# Antibody interface review: an Inh/omp19 family protease inhibitor

The starting design was an antibody Fv set against a protease inhibitor Inh/omp19 family protein from the Rhizobium/Agrobacterium group. It sat across several target strands and their adjoining loops. None of the binders here was made or assayed, and every structure and binding effect is a prediction.

Target sequence: ASAPTTTAPMPGAEPGAMAANALDITKESMVGSWRVNGSCDMFLTLTNLGSGSRGGTRGCVGELTAMGSWEVAGKQVLLKDRSGNQLGSVYKTADNRFQGQTSTGQSISLSR

Starting design: VH: EVQLQQSGTVLARPGTSVKMSCKASGYTFTSHPMHWVKQRPGQGLEWIGSIKPKNGETNYKQKFKGKAKLTAVTSASTAYMEVNSLTNEDSAVYYCTRFAKYSDDDYWGQGTLVTVSA VL: DIQMTQTTSSLSASLGDRVTIGCRASQDIRYGVNWYQQKPDGAVRLLIYYAQFLASGVPSRFSGSGSGTHFSLTISNLEQEDIGTYFCHQLRNNRSTFGSGTKLEIK

Co-folded model of the target and the binder:
């Protein structure tokens, strides 16, 4: 069966299971730059847009090239385009470590 | 709207001191550090130091330690800078500023012109 | 303190040109550079924050790039109103440093 047999979060696992073990997030702890999947950069700023706070990526490919806004919602960071459509989400697994996936299921790993 | 209103032009003699003010409005004064910047005629912008109004903590560029003194009076939402032992090199426009970090929420006072002459 | 070095003190360019102004930080500041414009009348305006984000109301012909210790500001399609002095700036731990500035003149 695909259901998890442990309580520990795993990268790429079902989103609901990951939220149960996720660490707390503050918006101010997220600002700045993050390494995405070891290959590109994500930027989270505090500039207010109607869709959330302004963000973006540099050197990323695929769905994350459209990332333009972000929001902390509960124990997740929602990654959105400039219009506010969700592109993916991540949860905190350790200090300066986040895991999650895009809306189509591609893994996202943030580190710094 | 955020405004930083600075005190007026000062004509001073060498060897004296000047104390200038920067009154903040439109935001919670204690929520952001206040920075001070010097610009001599025809020259660039030079950071002097900063103060955290909440607890009075200051940071100074080394050359301004002992030369400039930053204070804040939270009940008046006003930051102050005193520059002592004035010389011709202290003739400048002095700005107070609330720098943005990770945003474009950046604000500057209009500047205080200080002229030091005999 | 972190030093911010602008080796070019002045530039002369024609209307419509693309100009690039460089800035180097004495240590790795990741993307922590801002760019300011000072007009001839003395007014100071934030153009770019966090290396690449355009401040509100700034024309899209301005852009910023770079990371780590090397940064640049680019003005495409230079206009008369772009005359002024351009400063790079960093802010870390409530301490700040400006570059010495690059004066831009129109031929």
């Amino acid at each position: 069966a695909s259901a998890p047999t442990t309580t520990a979060p795993m990268p790429g696992a079902e989103p609901g299971a990951m939220a149960a073990n996720a660490l707390d997030i503050t918006k101010e702890s997220m600002v700045g730059s993050w390494r995405v999947n070891g290959s590109c950069d994500m930027f989270l700023t505090l500039t207010n847009l109607g869709s959330g706070s302004r963000g973006g990526t540099r050197g990323c490919v695929g769905e994350l090239t459209a990332m333009g806004s972000w929001e902390v919602a509960g124990k997740q960071v929602l990654l959105k385009d400039r219009s506010g459509n969700q592109l993916g989400s991540v949860y905190k697994t350790a200090d300066n470590r986040f895991q999650g996936q895009t809306s189509t299921g591609q893994s996202i790993s943030l580190s710094r | 709207e955020v405004q930083l209103q600075q005190s007026g032009t000062v004509l001073a003699r060498p060897g004296t001191s000047v104390k200038m003010s920067c009154k903040a409005s439109g935001y919670t004064f204690t929520s952001h550090p206040m920075h001070w910047v010097k610009q001599r005629p025809g020259q660039g912008l030079e950071w002097i130091g900063s103060i955290k109004p909440k607890n009075g903590e200051t940071n100074y560029k080394q050359k301004f330690k002992g030369k400039a003194k930053l204070t804040a009076v939270t009940s008046a939402s006003t930051a102050y800078m005193e520059v002592n032992s004035l010389t011709n090199e202290d003739s400048a426009v002095y700005y107070c500023t609330r720098f943005a970090k990770y945003s474009d929420d950046d604000y500057w006072g209009q500047g205080t012109l200080v002229t030091v002459s005999a | 303190d972190i030093q911010m070095t602008q080796t070019t003190s002045s530039l002369s360019a024609s209307l419509g040109d693309r100009v690039t102004i460089g800035c180097r930080a004495s240590q790795d500041i990741r993307y922590g550079v801002n760019w300011y414009q000072q007009k001839p009348d003395g007014a100071v305006r934030l153009l770019i924050y966090y290396a690449q984000f355009l401040a509100s109301g700034v024309p899209s012909r301005f852009s910023g790039s770079g990371s780590g210790t090397h940064f640049s500001l680019t003005i495409s399609n230079l206009e008369q109103e772009d005359i002024g002095t351009y400063f790079c700036h960093q802010l870390r731990n409530n301490r700040s440093t400006f570059g010495s500035g690059t004066k831009l003149e129109i031929k």

Numbering runs sequentially along each chain, with no antibody scheme applied. In CDR-H3, heavy-chain Y102 rested against target V31 and G32 and shared a backbone hydrogen bond with target L46, which heavy-chain S103 also touched. Light-chain Y31, in CDR-L1, lay on target S33 and F43 and hydrogen-bonded to D41. The rest of the interface came from light-chain framework residue Y49 and from Y50, Q52, F53 and L54 in CDR-L2, which together spanned target G32, S33, F43, T45, T47 and R54.

Each variant carried one replacement and was compared with the current lead, initially the starting design.

## 1. Light-chain F53Y

Light-chain F53Y, in CDR-L2, was predicted to be severely damaging and was dropped. The phenylalanine had nestled against target F43, T45 and R54, whereas the tyrosine variant could not be placed reliably. The only addition was a hydroxyl, so this site may lack either room at the ring's tip or a partner for a polar group.

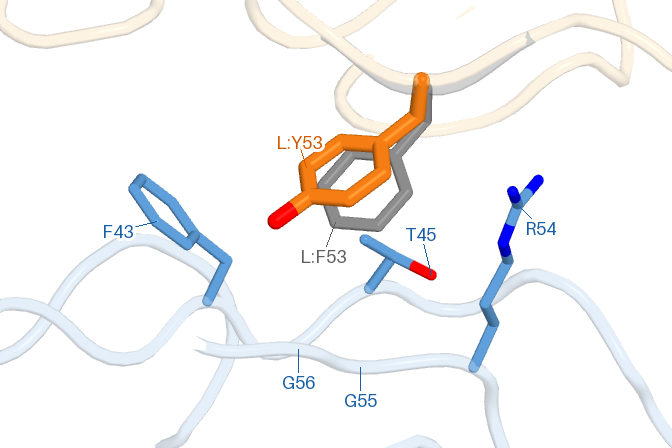
Light-chain F53Y, laid onto the earlier design's pose near target F43, T45 and R54, with the old side chain gray, the new one orange and target residues blue. Each close-up shows one of several predicted models, with close polar atoms joined by dashes; the discussion ignores those that don't recur across predictions.

## 2. Heavy-chain Y102T

With heavy-chain Y102T in CDR-H3, predicted binding was greatly reduced, and the lead kept its tyrosine. That residue had covered target V31 and G32 while its backbone paired with L46. The variant's position on the target was uncertain. Threonine offers the same backbone groups, but its short, branched side chain probably could not replace a flat ring lying over a glycine.

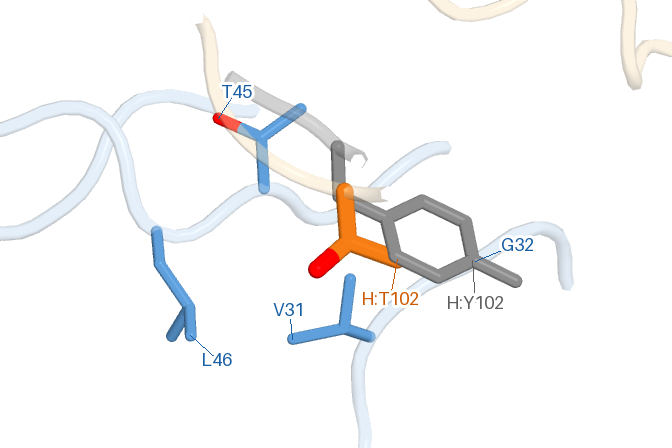
Heavy-chain Y102T beside target V31, G32 and L46.

## 3. Heavy-chain K101L

The heavy-chain K101L variant scored far below the current lead and was set aside. This CDR-H3 lysine had only grazed target L46, yet with leucine the complex had no dependable arrangement. So faint a contact does not explain the loss. The positive charge may have mattered, or lysine may have helped shape the loop.

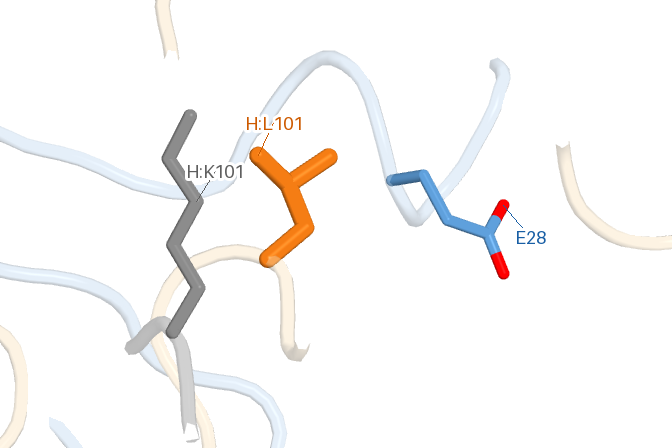
Heavy-chain K101L with target E28.

## 4. Heavy-chain Y102W

Heavy-chain Y102W was predicted to bind much worse and was not kept. Tyrosine's fit against target V31 and G32, and its backbone bond to L46, gave way to an ill-defined binding mode. Since both the smaller threonine and the larger tryptophan fared badly, the position seemed to need something close to tyrosine's size and shape.

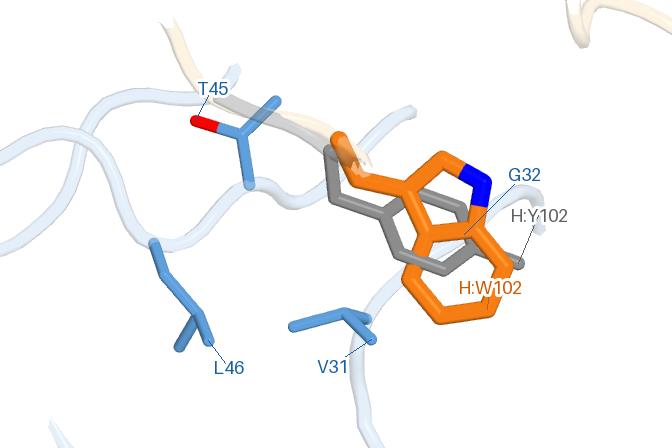
Heavy-chain Y102W near target V31, G32 and L46.

## 5. Light-chain Y31N

In CDR-L1, light-chain Y31N sharply reduced predicted binding, leaving the lead as it was. The tyrosine had leaned on target S33 and F43 and hydrogen-bonded to D41, but no trustworthy placement emerged with asparagine. Although an amide can donate hydrogen bonds, this one is short and probably offered too little surface to target F43.

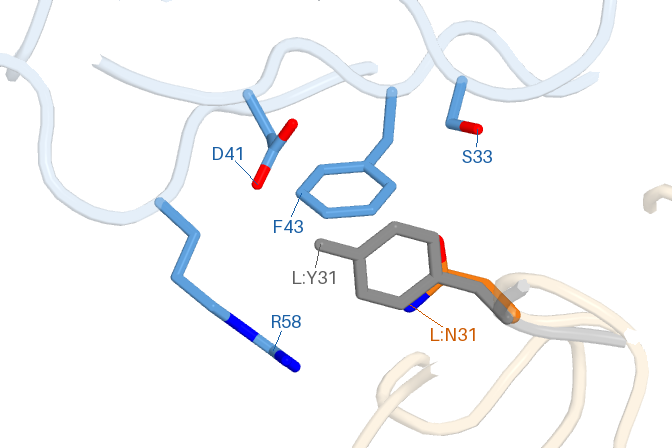
Light-chain Y31N, laid onto the earlier design's pose beside target S33, D41 and F43.

## 6. Light-chain Y50E

Light-chain Y50E, in CDR-L2, was predicted to be tolerated, scoring about level with the current lead, and was not adopted. Tyrosine had touched target G32 and F43 and hydrogen-bonded to the backbone of S33. Glutamate made no lasting contact with the target. The contacts do not explain why this cost so little, though the result suggested that tyrosine's net contribution here was modest.

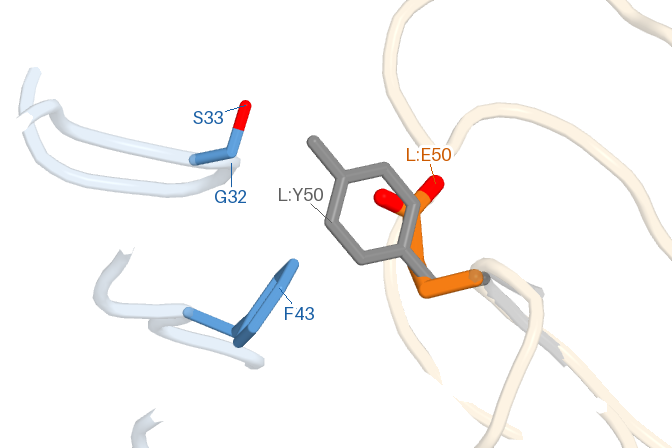
Light-chain Y50E next to target G32, S33 and F43.

## 7. Heavy-chain S103A

Heavy-chain S103A was predicted to be highly damaging, so serine stayed. It had sat against target L46 from CDR-H3, and the alanine variant's docking was unresolved. Alanine would ordinarily suit a leucine neighbor, so that contact does not account for the result. The serine hydroxyl may instead have supported the loop's conformation.

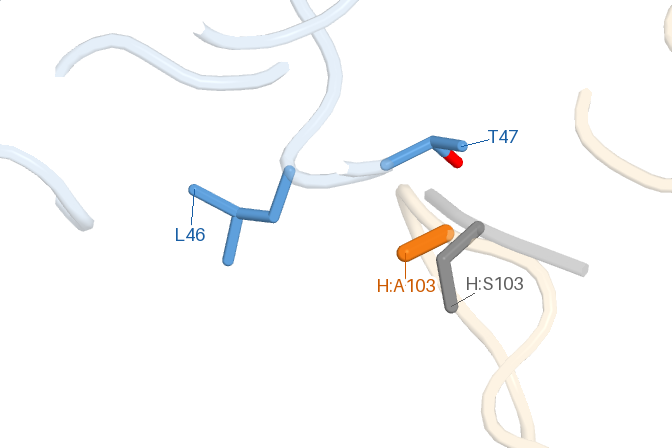
Heavy-chain S103A alongside target L46 and T47.

## 8. Light-chain Y49H

The framework replacement light-chain Y49H scored well below the current lead, by a large margin, and was discarded. Tyrosine had lain across target T45 and formed a hydrogen bond with T47. With histidine, the Fv could not be positioned with any certainty. The smaller ring probably lacked the reach to cover one threonine while bonding to the other.

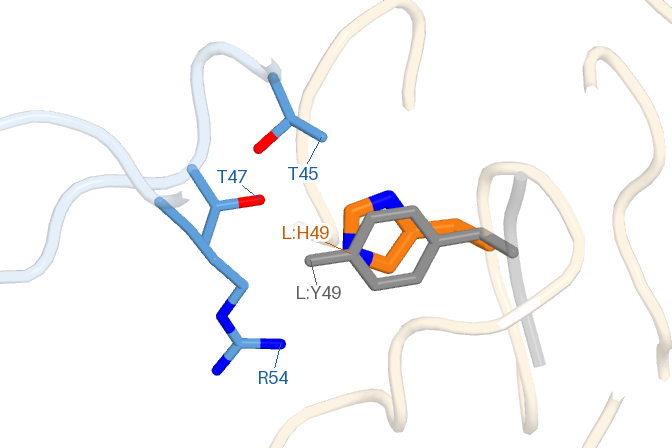
Light-chain Y49H near target T45 and T47.

## 9. Light-chain Q52A

Predicted binding fell steeply with light-chain Q52A, which was not carried forward. The CDR-L2 glutamine had rested on target F43, and the alanine variant had no well-defined seat on the target. A methyl group was probably too short to meet the target surface from this position.

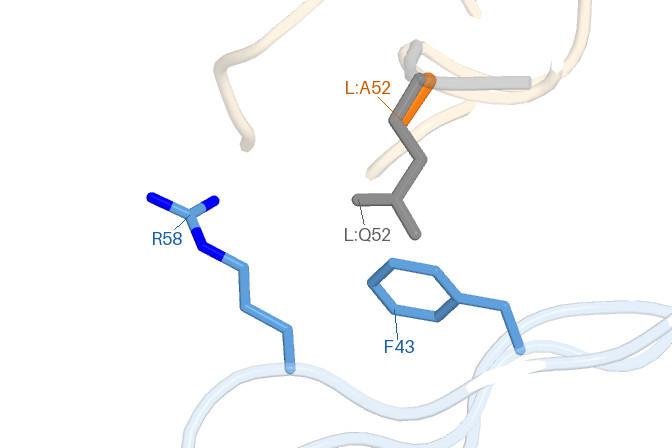
Light-chain Q52A with target F43 and R58.

## 10. Heavy-chain D104N

Heavy-chain D104N, in CDR-H3, was predicted to bind far worse, and the lead retained aspartate. That residue had only brushed target T47, yet asparagine left the binding geometry in doubt. The contact offers no clear explanation. Because the two side chains are nearly the same shape, the carboxylate's charge or its hydrogen bonding within the antibody may have been important.

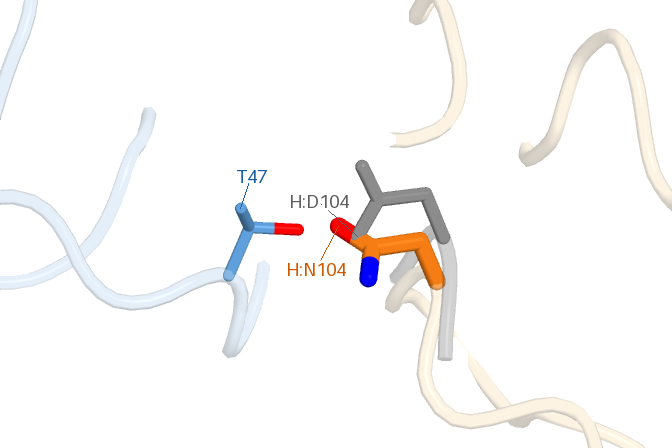
Heavy-chain D104N beside target T47.

## 11. Light-chain Y31R

Light-chain Y31R scored far below the current lead and was rejected. Tyrosine's contacts with target S33, F43 and D41 were replaced by no reliable arrangement. Arginine could in principle pair with the aspartate, but a flexible, charged side chain was apparently a poor substitute for the ring, as the short amide had been.

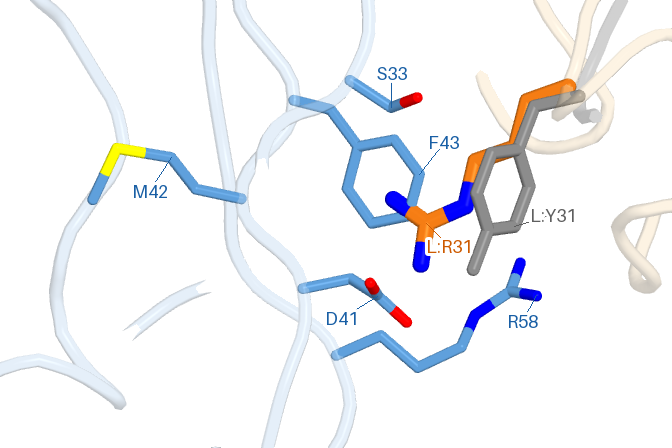
Light-chain Y31R, laid onto the earlier design's pose near target S33, D41, F43 and R58.

## 12. Light-chain Y50W

Predicted binding was reduced by light-chain Y50W, and the replacement was not kept. Tyrosine had fitted against target G32 and F43 with a bond to the S33 backbone, while the tryptophan variant's placement was doubtful. Given that glutamate was tolerated without steady contacts, crowding by the larger ring system was a likelier cause than the loss of tyrosine's interactions.

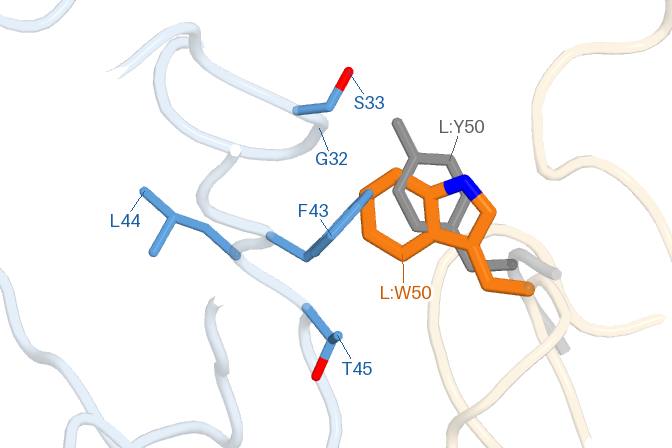
Light-chain Y50W among target G32, S33, F43 and T45.

## 13. Light-chain Q52Y

Light-chain Q52Y was predicted to be advantageous, and this variant became the current lead. Where glutamine had touched target F43, tyrosine lay against target R58. An aromatic face is a good partner for arginine's long chain and flat, charged tip, which may explain the gain. Together with the alanine result, this suggested that the position rewarded a side chain with reach and surface area.

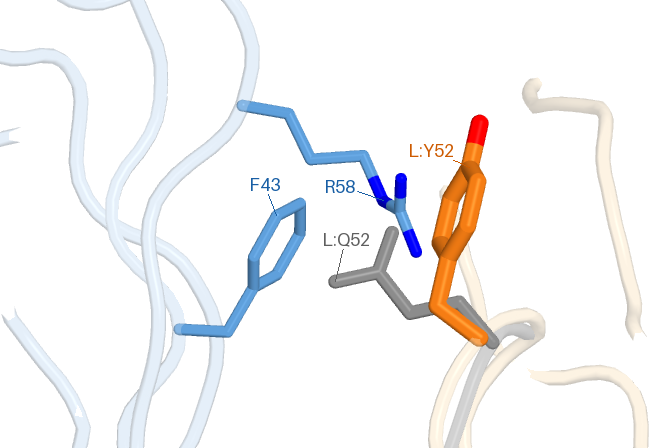
Light-chain Q52Y next to target F43 and R58.

## 14. Light-chain Y52F

With light-chain Y52F, predicted binding improved again, and phenylalanine was carried forward. Tyrosine had engaged target R58 alone, whereas phenylalanine kept that contact and also met target F43. Removing the hydroxyl apparently let the ring settle against both residues, combining the partners that glutamine and tyrosine had reached separately.

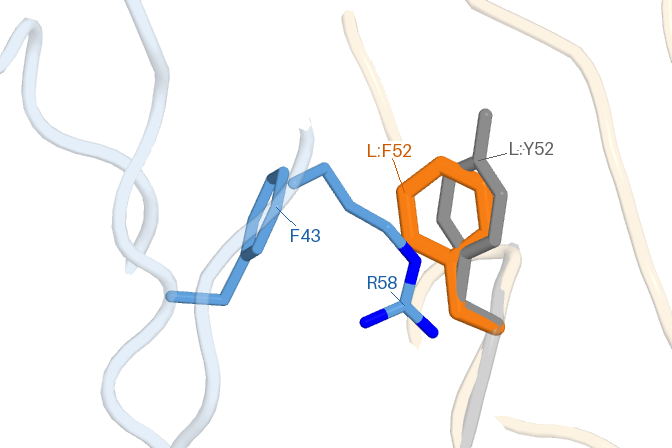
Light-chain Y52F with target F43 and R58.

## 15. Light-chain Y31E

Light-chain Y31E was predicted to be very damaging, and the lead kept Y31. The tyrosine had covered target S33 and F43 and bonded to D41, while the glutamate variant could not be located securely on the target. A carboxylate near target D41 could be repelled. However, neutral and positive replacements had also fared badly, making loss of the ring the simplest shared explanation.

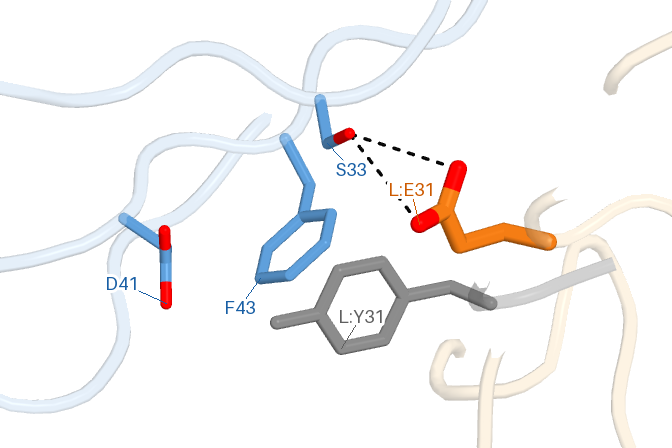
Light-chain Y31E near target S33, D41 and F43.

## 16. Light-chain Y50F

The light-chain Y50F variant was predicted to bind better and took over as the current lead. Phenylalanine gave up tyrosine's hydrogen bond to the target S33 backbone, but kept contact with G32 and F43 and also pressed against S33 and T45. The hydroxyl may have cost more to bury than its bond repaid. That would fit the tolerance of glutamate, with a plain ring gaining from a snug fit that tryptophan was too bulky to achieve.

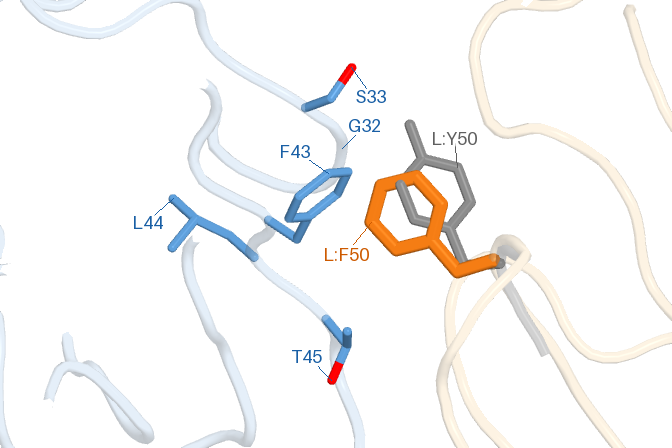
Light-chain Y50F against target G32, S33, F43 and T45.

## 17. Light-chain Y31F

Light-chain Y31F left predicted binding essentially unchanged, so tyrosine remained. In the current lead, Y31 touched target S33, D41 and F43 and hydrogen-bonded to D41. Phenylalanine held on to S33 and F43 but lost both interactions with D41. Set against the large predicted losses with asparagine, arginine and glutamate, this implied that the ring mattered much more than the hydrogen bond.

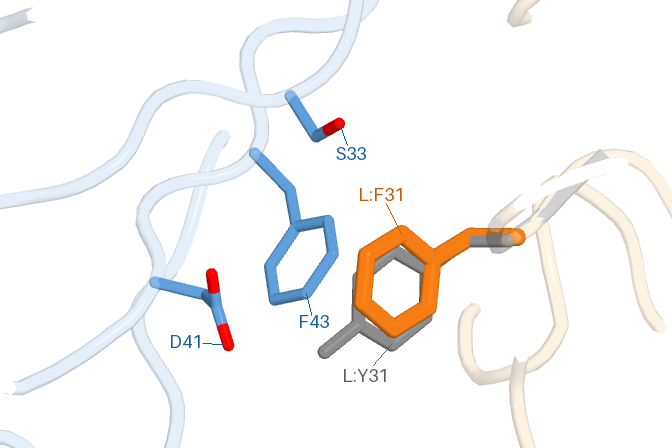
Light-chain Y31F beside target S33, D41 and F43.

## 18. Light-chain L54E

Light-chain L54E, in CDR-L2, scored above the current lead and was adopted. Leucine had engaged target R54 only through a backbone hydrogen bond. Glutamate preserved that bond and added a salt bridge to the same arginine. The gain probably came from giving a useful role to a side chain whose backbone was already held beside a positive charge.

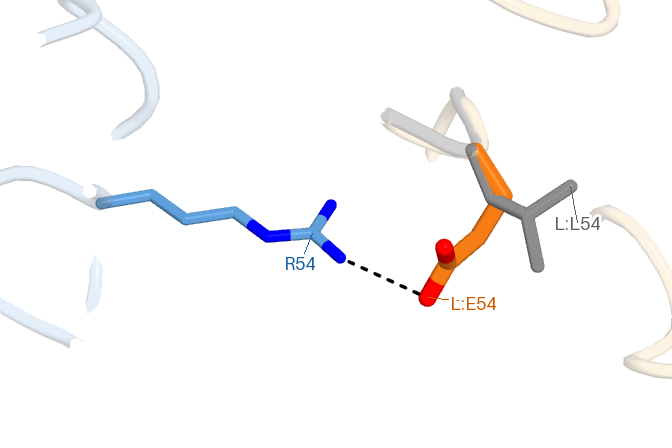
Light-chain L54E with target R54.

## The resulting design

The best design overall carried light-chain Y50F, Q52F (reached by way of tyrosine) and L54E, all in CDR-L2. It was predicted to bind far better than the starting design, and its modelled interface was well defined.

Final design: VH: EVQLQQSGTVLARPGTSVKMSCKASGYTFTSHPMHWVKQRPGQGLEWIGSIKPKNGETNYKQKFKGKAKLTAVTSASTAYMEVNSLTNEDSAVYYCTRFAKYSDDDYWGQGTLVTVSA VL: DIQMTQTTSSLSASLGDRVTIGCRASQDIRYGVNWYQQKPDGAVRLLIYFAFFEASGVPSRFSGSGSGTHFSLTISNLEQEDIGTYFCHQLRNNRSTFGSGTKLEIK

Among the unchanged residues, light-chain F53 now also touched target G55, and heavy-chain D104 made a backbone hydrogen bond to target T47. Neither shift could be assigned to a particular replacement.

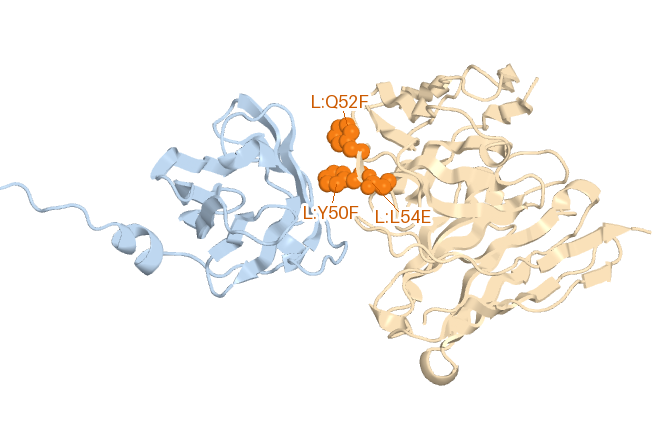
The whole final complex, with the target pale blue, the binder pale orange and the side chains that differ from the start as orange spheres.

## What the predictions favor against this target

The predictions favored a cluster of aromatic rings around target F43. Phenylalanine did best at light-chain 50, 52 and 53, extending that cover to target G32, T45, R54 and R58, and it outscored tyrosine at each position. Light-chain 31 needed a ring over target S33 and F43, with tyrosine and phenylalanine about equal. Beside the cluster, glutamate at light-chain 54 was favored as a partner for target R54.

Along the target loops, the predictions favored keeping light-chain Y49 at T45 and T47, and heavy-chain Y102 at V31, G32 and L46. Heavy-chain K101, S103 and D104 were also best left alone despite their modest contacts, although only one alternative was tried for each.

The replacements to avoid were tryptophan at light-chain 50 or heavy-chain 102, threonine at heavy-chain 102, histidine at light-chain 49, alanine at light-chain 52, tyrosine at light-chain 53, and non-aromatic polar or charged residues at light-chain 31. Around target F43, a well-fitted ring appeared to count for more in predicted binding than a hydroxyl's hydrogen bond.